Biochemist: The target is a Microbacteriaceae terminase: MTAVPKVLKRRGRALWRELVKKYEFDEHETPVLLEACRSLDRIDALEDVIEADGLMITGSTGQQVLHPAVAELRQQQATVARLLTQLNLEAAEGAVAMSRQISTAAQAAAKARWERSKAVRGA

The starting binder is a nanobody: QVQLVESGGGLVQAGGSLRLSCAASGYTFFISAMGWYRQAPGKERELVAGIRLSSGGTYYADSVKGRFTISRDNAKNTVYLQMNSLKPEDTAVYYCAAAESILSEDYYWGQGTQVTVSS

Predicted structure:
């Protein structure tokens, strides 16, 4: 059993522990596993920021814009899916599904901002 | 991929207390937040309390603020709802919910636990 790297936080530690309990990783695979775990921790941090600030924030000219962390969240979800797929893990299917859901939700949020902007111009 | 099991419901007199538990299993490392909803007969399911598993940040419905406390034990993949100063209007089926993402409205749900508060 490989010790949990001290750099990992809640989500990264949970993933690491679960996978090393079930699989053995060689020295070429360990950096990939570590990066997947770190990407989950970044997702936690990004979601905490979105929760605190709200999905829409005030831009430099006073306009409502989608929180920039949403785009980064999409990228980190896709990164987790890609890294778990590289490792041929059962969890990869769940990560791929989640990445698709996040991309769809981010598109819907961006579209809602666009529709609201158009409604303000009406009447 | 994730299963949720609630426990701790029951019958209690007004002014009493109950502690609900919800244990998560399966691919729990995908869960970002957990919470409790409730549904009284003839009413819609409403959010009661939520907690972010990373930060411990909490949310409470106005009707339960000061009386209910949500907490987590990440090592056990479990969240708790401490319900104090219970009122008859708190009577409902309480459901545990888990979200994979702040952007998703598709949740995992438990089967529910009945809480009945008598006068």
């Amino acid at each position: 059993m490989t010790a949990v790297p001290k750099v990992l936080k809640r989500r990264g530690r949970a993933l690491w522990r679960e996978l090393v309990k079930k699989y053995e990783f060689d020295e070429h695979e360990t950096p990939v596993l570590l990066e997947a775990c770190r990407s989950l921790d970044r997702i936690d941090a990004l979601e905490d920021v979105i929760e605190a600030d709200g999905l829409m924030i005030t831009g430099s000219t006073g306009q409502q814009v989608l929180h920039p962390a949403v785009a980064e969240l999409r990228q980190q979800q896709a990164t987790v899916a890609r890294l778990l797929t590289q490792l041929n893990l059962e969890a990869a299917e769940g990560a791929v599904a989640m990445s698709r859901q996040i991309s769809t939700a981010a598109q819907a949020a961006a579209k809602a901002r666009w529709e609201r902007s158009k409604a303000v111009r009406g009447a | 991929q994730v299963q949720l099991v609630e426990s701790g419901g029951g019958l209690v007199q007004a002014g009493g207390s109950l502690r609900l538990s919800c244990a998560a299993s399966g691919y729990t490392f995908f869960i970002s937040a957990m919470g409790w909803y409730r549904q009284a007969p003839g009413k819609e399911r409403e959010l009661v309390a939520g907690i972010r598993l990373s930060s411990g940040g909490t949310y409470y419905a106005d009707s339960v603020k000061g009386r209910f406390t949500i907490s987590r034990d990440n090592a056990k993949n479990t969240v708790y709802l401490q319900m104090n100063s219970l009122k008859p209007e708190d009577t409902a089926v309480y459901y545990c919910a888990a979200a994979e993402s702040i952007l998703s409205e598709d949740y995992y749900w438990g089967q529910g636990t009945q809480v009945t508060v008598s006068s």

Where do they meet?

Structural biologist: On a mostly helical surface. Numbering each chain sequentially, the binder's CDR1 lies against target Arg11, Leu15 and Ala91, CDR2 faces acidic Asp44, Glu47, Asp48 and Glu51, and CDR3 reaches hydrophobic Ile50, Leu73 and Met98. All structures and binding outcomes here are computer predictions, not measurements.

Biochemist: With that nanobody as the baseline, what about threonine in place of Ser55 and glycine in place of Tyr59?

Structural biologist: Predicted binding diminishes sharply, and the mutant has no reliable pose. Ser55 only grazes target Asp48 and Tyr59 has no stable partner, so contacts don't explain it.

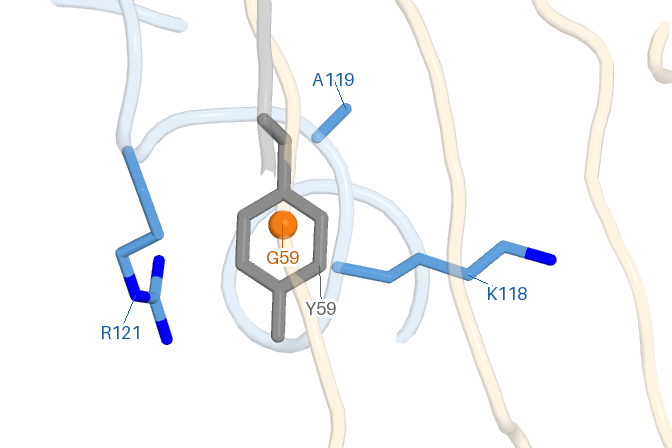
Glycine in place of Tyr59, with target Lys118, Ala119 and Arg121; old side chains are gray, new ones orange and target residues blue. Here and below, any dashes link polar atoms that lie close in one sampled model; the text goes by what most predictions agree on, which may be fewer bonds.

Biochemist: And phenylalanine in place of Arg52, with asparagine in place of Ser104?

Structural biologist: They are predicted to diminish binding, leaving the pose uncertain. Arg52 forms salt bridges with target Glu47 and Asp48, which phenylalanine cannot do. That probably matters more than Ser104's faint contact.

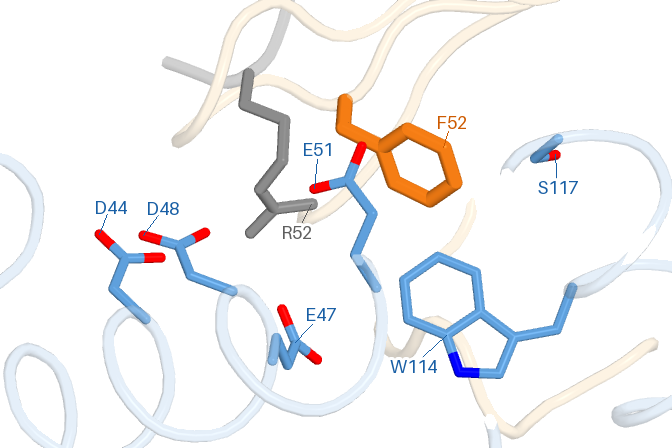
Phenylalanine in place of Arg52, with target Glu47, Asp48 and Glu51.

Biochemist: Asparagine in place of Gly57 and tyrosine in place of Glu100?

Structural biologist: That pair is predicted to boost binding and becomes the baseline. Asn57 adds a hydrogen bond to target Glu51. Where Glu100 meets only target Met98, Tyr100 also covers Gly94 and Ala97, small residues that let a ring lie close. Either change could be responsible.

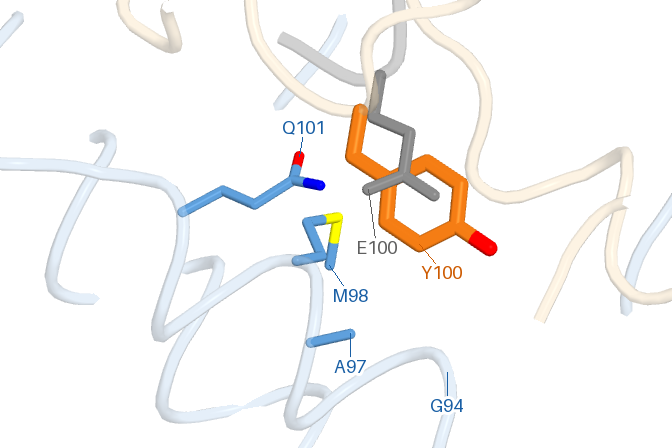
Tyrosine in place of Glu100, with target Gly94, Ala97 and Met98.

Biochemist: What about glycine in place of Arg52 and glutamate in place of Asn57?

Structural biologist: Expected binding is greatly diminished, with no dependable pose. Arg52's salt bridges go, and an acid replaces a hydrogen-bond partner of target Glu51, plausibly causing repulsion.

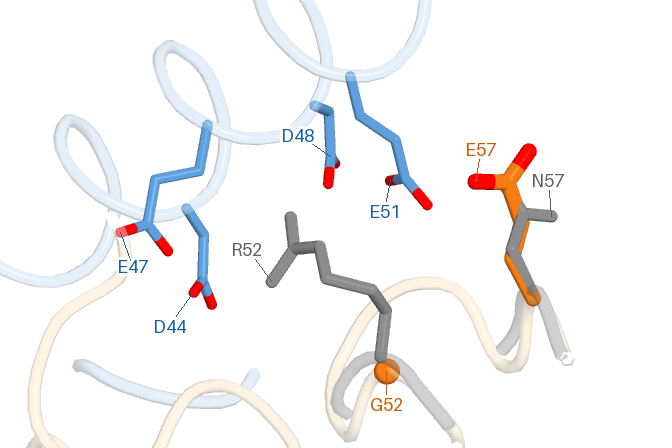
Glycine in place of Arg52 and glutamate in place of Asn57, overlaid on the earlier pose with target Glu47, Asp48 and Glu51.

Biochemist: Serine in place of Leu53 and histidine in place of Leu103?

Structural biologist: These should diminish binding severely, according to the model, which finds no clear pose. Leu53 hardly engages, but Leu103 rests against target Leu55 and Leu73, which may suit polar histidine poorly.

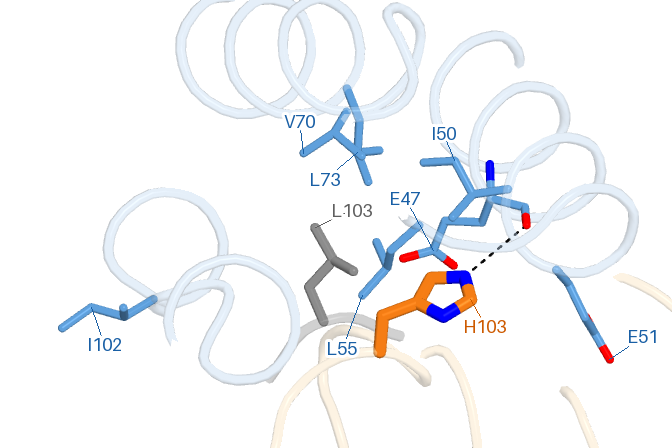
Histidine in place of Leu103, with target Leu55, Val70 and Leu73.

Biochemist: How about threonine in place of Tyr27 and tryptophan in place of Phe29?

Structural biologist: Modelled binding diminishes. Trp29 retains contact with target Leu15 and Glu18, but Thr27 loses tyrosine's packing and its hydrogen bond to the target's Glu90 backbone. Threonine may be too short.

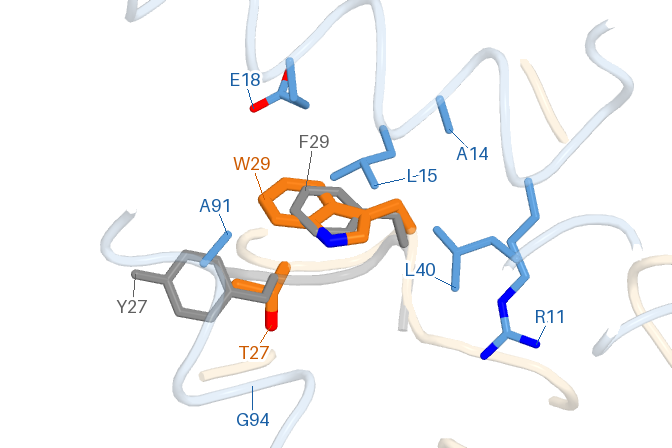
Tryptophan in place of Phe29 and threonine in place of Tyr27, with target Leu15, Glu18 and Ala91.

Biochemist: Valine in place of Phe29 and arginine in place of Ile102?

Structural biologist: The prediction is much diminished binding, without a settled pose. The binder's Ile102 lies against target Glu47 and Ile50, where a long, charged side chain may not fit. Valine's share isn't isolated.

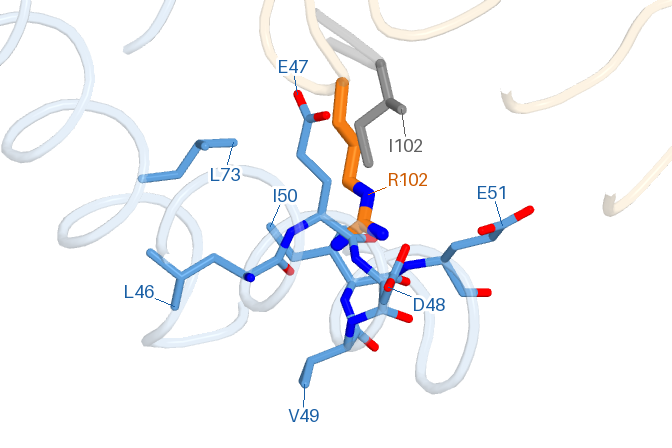
Arginine in place of Ile102, overlaid on the earlier pose with target Glu47 and Ile50.

Biochemist: Take methionine in place of Phe29, threonine in place of Ser54, serine in place of Asn57 and valine in place of Ile102.

Structural biologist: Together they are predicted to diminish binding greatly, and no convincing pose emerges. Though chemically modest, they may disturb both hydrophobic packing and the hydrogen bonds to target Asp48 and Glu51.

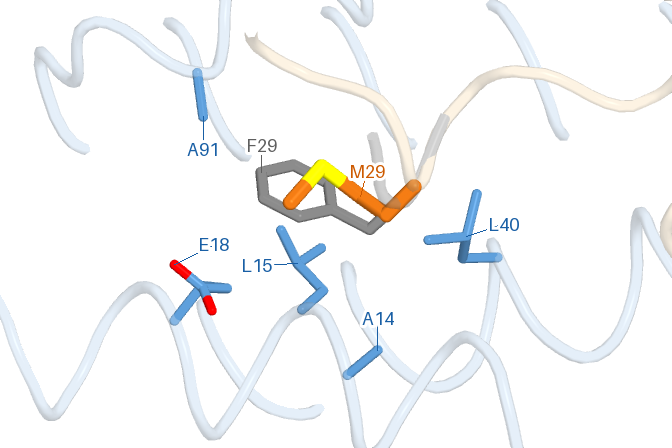
Methionine in place of Phe29, with target Leu15, Glu18 and Ala91.

Biochemist: Tyrosine in place of Phe30 and proline in place of Ser54?

Structural biologist: Computed binding diminishes steeply. Tyr30 gains a hydrogen bond to the target's Ala91 backbone but loses Leu84, while Pro54 forfeits the bond to target Asp48. That loss, or a hydroxyl in greasy surroundings, could be the cost.

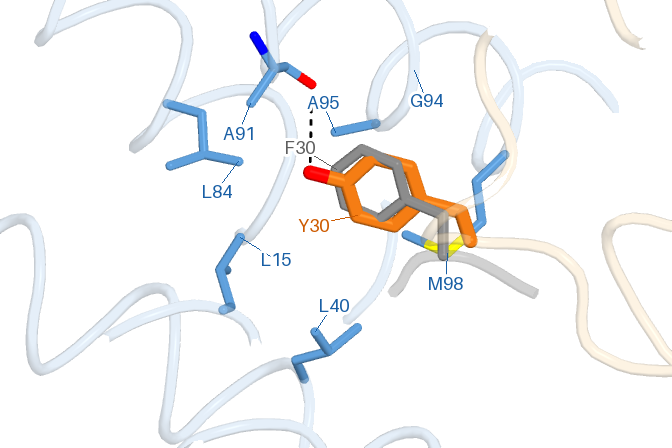
Tyrosine in place of Phe30, with target Leu40, Leu84 and Ala91.

Biochemist: What of alanine in place of both Phe30 and Arg52, glycine in place of Leu53 and threonine in place of Ile102?

Structural biologist: They are expected to diminish binding heavily, and the mutant cannot be placed reliably. Likely causes include losing Arg52's charge and Phe30's ring, which nestles among target Leu40, Leu84 and Met98.

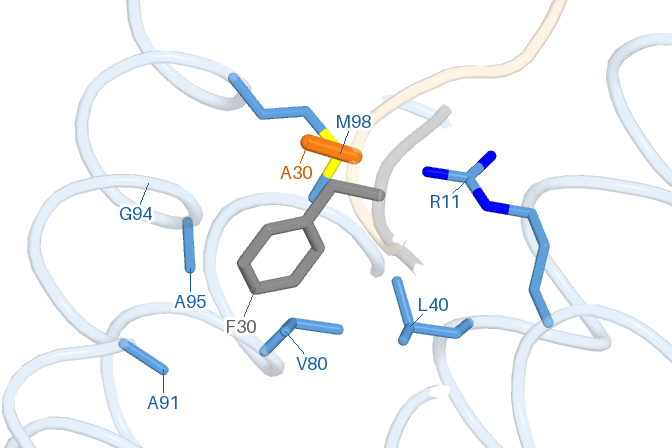
Alanine in place of Phe30, with target Leu40, Ala95 and Met98.

Biochemist: Valine in place of Phe29 and arginine in place of Leu53?

Structural biologist: Predicted binding gets a boost, making this the baseline. Val29 trades target Glu18 and Ala91 for Ala14 and Arg11, bonding to the latter through its backbone. Leu53 only brushes target Arg10, whereas Arg53 lies against Arg11 despite their like charges. The binder's Ser32 also gains a hydrogen bond there, so the added contacts may outweigh repulsion.

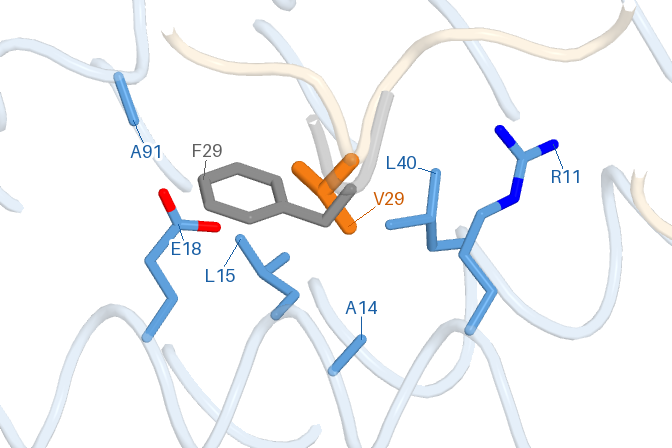
Valine in place of Phe29, with target Arg11, Ala14 and Leu15.

Biochemist: And tyrosine in place of both Val29 and Asp106, valine in place of Ile31 and glycine in place of Tyr107?

Structural biologist: These are predicted to boost binding, and all join the baseline. Tyr29 recovers target Glu18 and Ala91 while keeping the backbone bond to Arg11, which may help. Val31 loses its own such bond, and positions 106 and 107 have no lasting contacts. The pose also shifts, parting Arg52 from target Asp48, so credit is hard to assign.

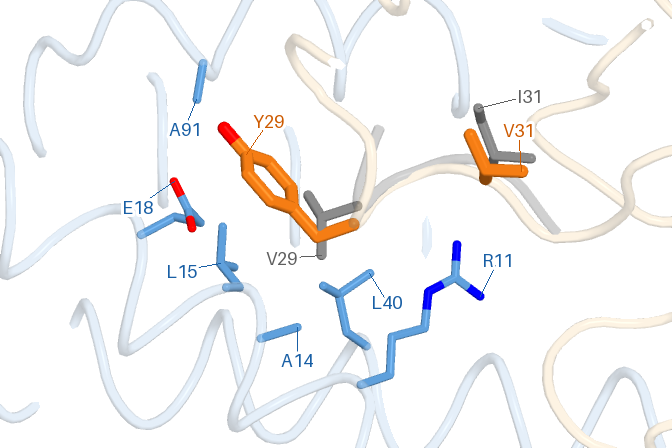
Tyrosine in place of Val29 and valine in place of Ile31, with target Arg11, Glu18 and Ala91.

Biochemist: Arginine in place of Ser54 and tyrosine in place of Ser55?

Structural biologist: Binding is predicted to diminish drastically, with the pose unresolved. The serines hydrogen-bond to target Asp48 and Glu51, and there may be no room for bulk, even with a complementary charge.

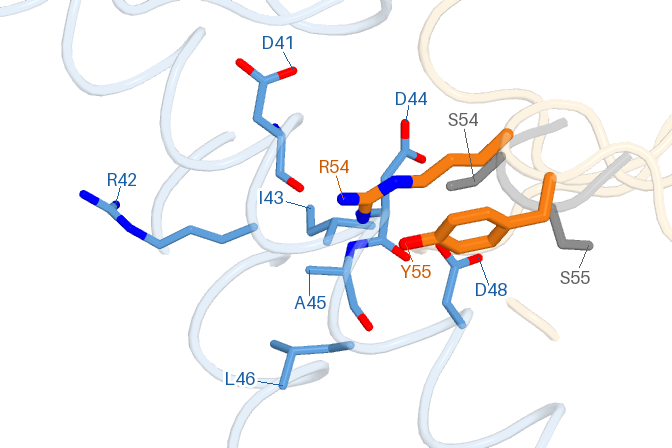
Arginine in place of Ser54 and tyrosine in place of Ser55, overlaid on the earlier pose with target Asp44 and Asp48.

Biochemist: Consider phenylalanine in place of Tyr27, arginine in place of Tyr29, asparagine in place of Leu103 and glutamate in place of Tyr108.

Structural biologist: That set greatly diminishes modelled binding and yields no trustworthy pose. Tyr27's hydrogen bonds to target Glu90 and Glu93 are at risk, and polar replacements probably spoil Tyr29's packing against target Leu15 and Leu103's against target Val70 and Leu73.

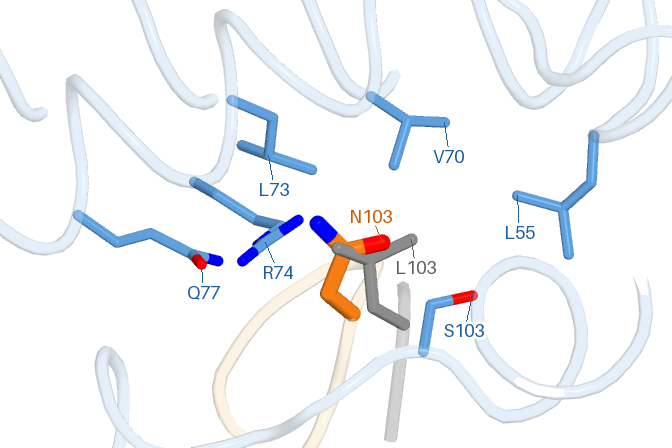
Asparagine in place of Leu103, overlaid on the earlier pose with target Val70, Leu73 and Arg74.

Biochemist: Phenylalanine in place of Tyr29, isoleucine in place of Val31, leucine in place of Arg53 and aspartate in place of Tyr106?

Structural biologist: Restoring those starting residues is predicted to diminish binding sharply. The pose moves, positions 32 and 53 lose target Arg11, Phe29 loses target Ala91, and Tyr27 and Tyr100 leave target Gly94. Gains elsewhere, including Arg52's bridge to target Asp48, apparently don't compensate.

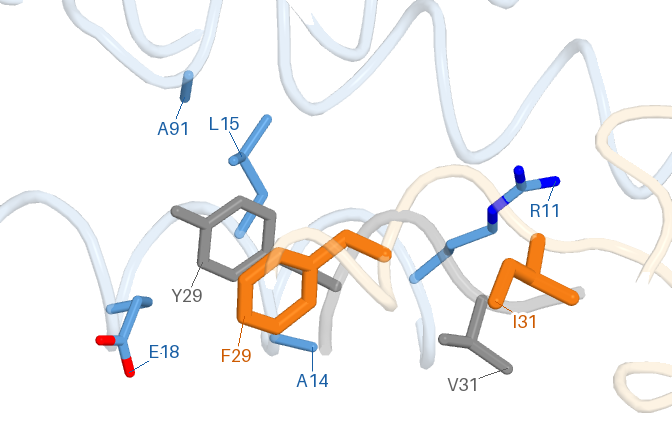
Phenylalanine in place of Tyr29 and isoleucine in place of Val31, with target Arg11, Leu15 and Glu18.

Biochemist: Which design comes out best?

Structural biologist: The baseline carrying Tyr29, Val31, Arg53, Asn57, Tyr100, Tyr106 and Gly107. Its interface is modelled with confidence, and its predicted binding is far better than at the start: QVQLVESGGGLVQAGGSLRLSCAASGYTYFVSAMGWYRQAPGKERELVAGIRRSSGNTYYADSVKGRFTISRDNAKNTVYLQMNSLKPEDTAVYYCAAAYSILSEYGYWGQGTQVTVSS

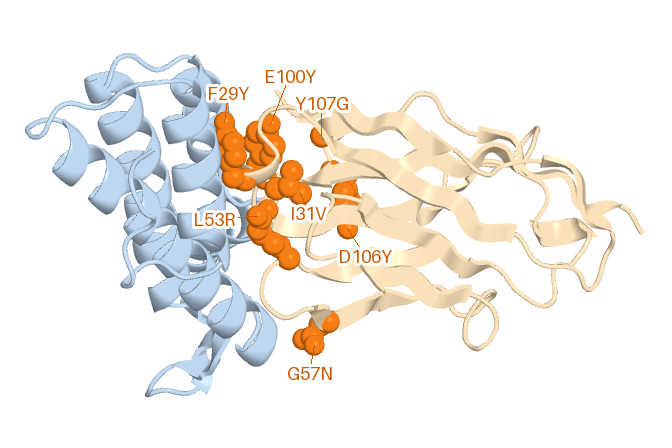
The final complex, with the target pale blue, the binder pale orange and side chains that differ from the start as orange spheres.

Biochemist: So what does this target want from a binder?

Structural biologist: The predictions favor aromatic rings at binder positions 27, 29, 30 and 100, covering target Leu15, Leu40 and the stretch from Glu90 to Met98, with CDR1 hydrogen bonds and Arg53 engaging target Arg11. Opposite the acidic patch they favor positive Arg52 and small hydrogen-bonding residues at 54, 55 and 57. Binder positions 102 and 103 suit isoleucine and leucine.

They disfavor mutants that remove Arg52's charge, crowd the CDR2 serines, shrink Tyr27 or Phe30, or put polar groups at 30, 102 or 103. Since every mutant combines changes, each preference remains an inference.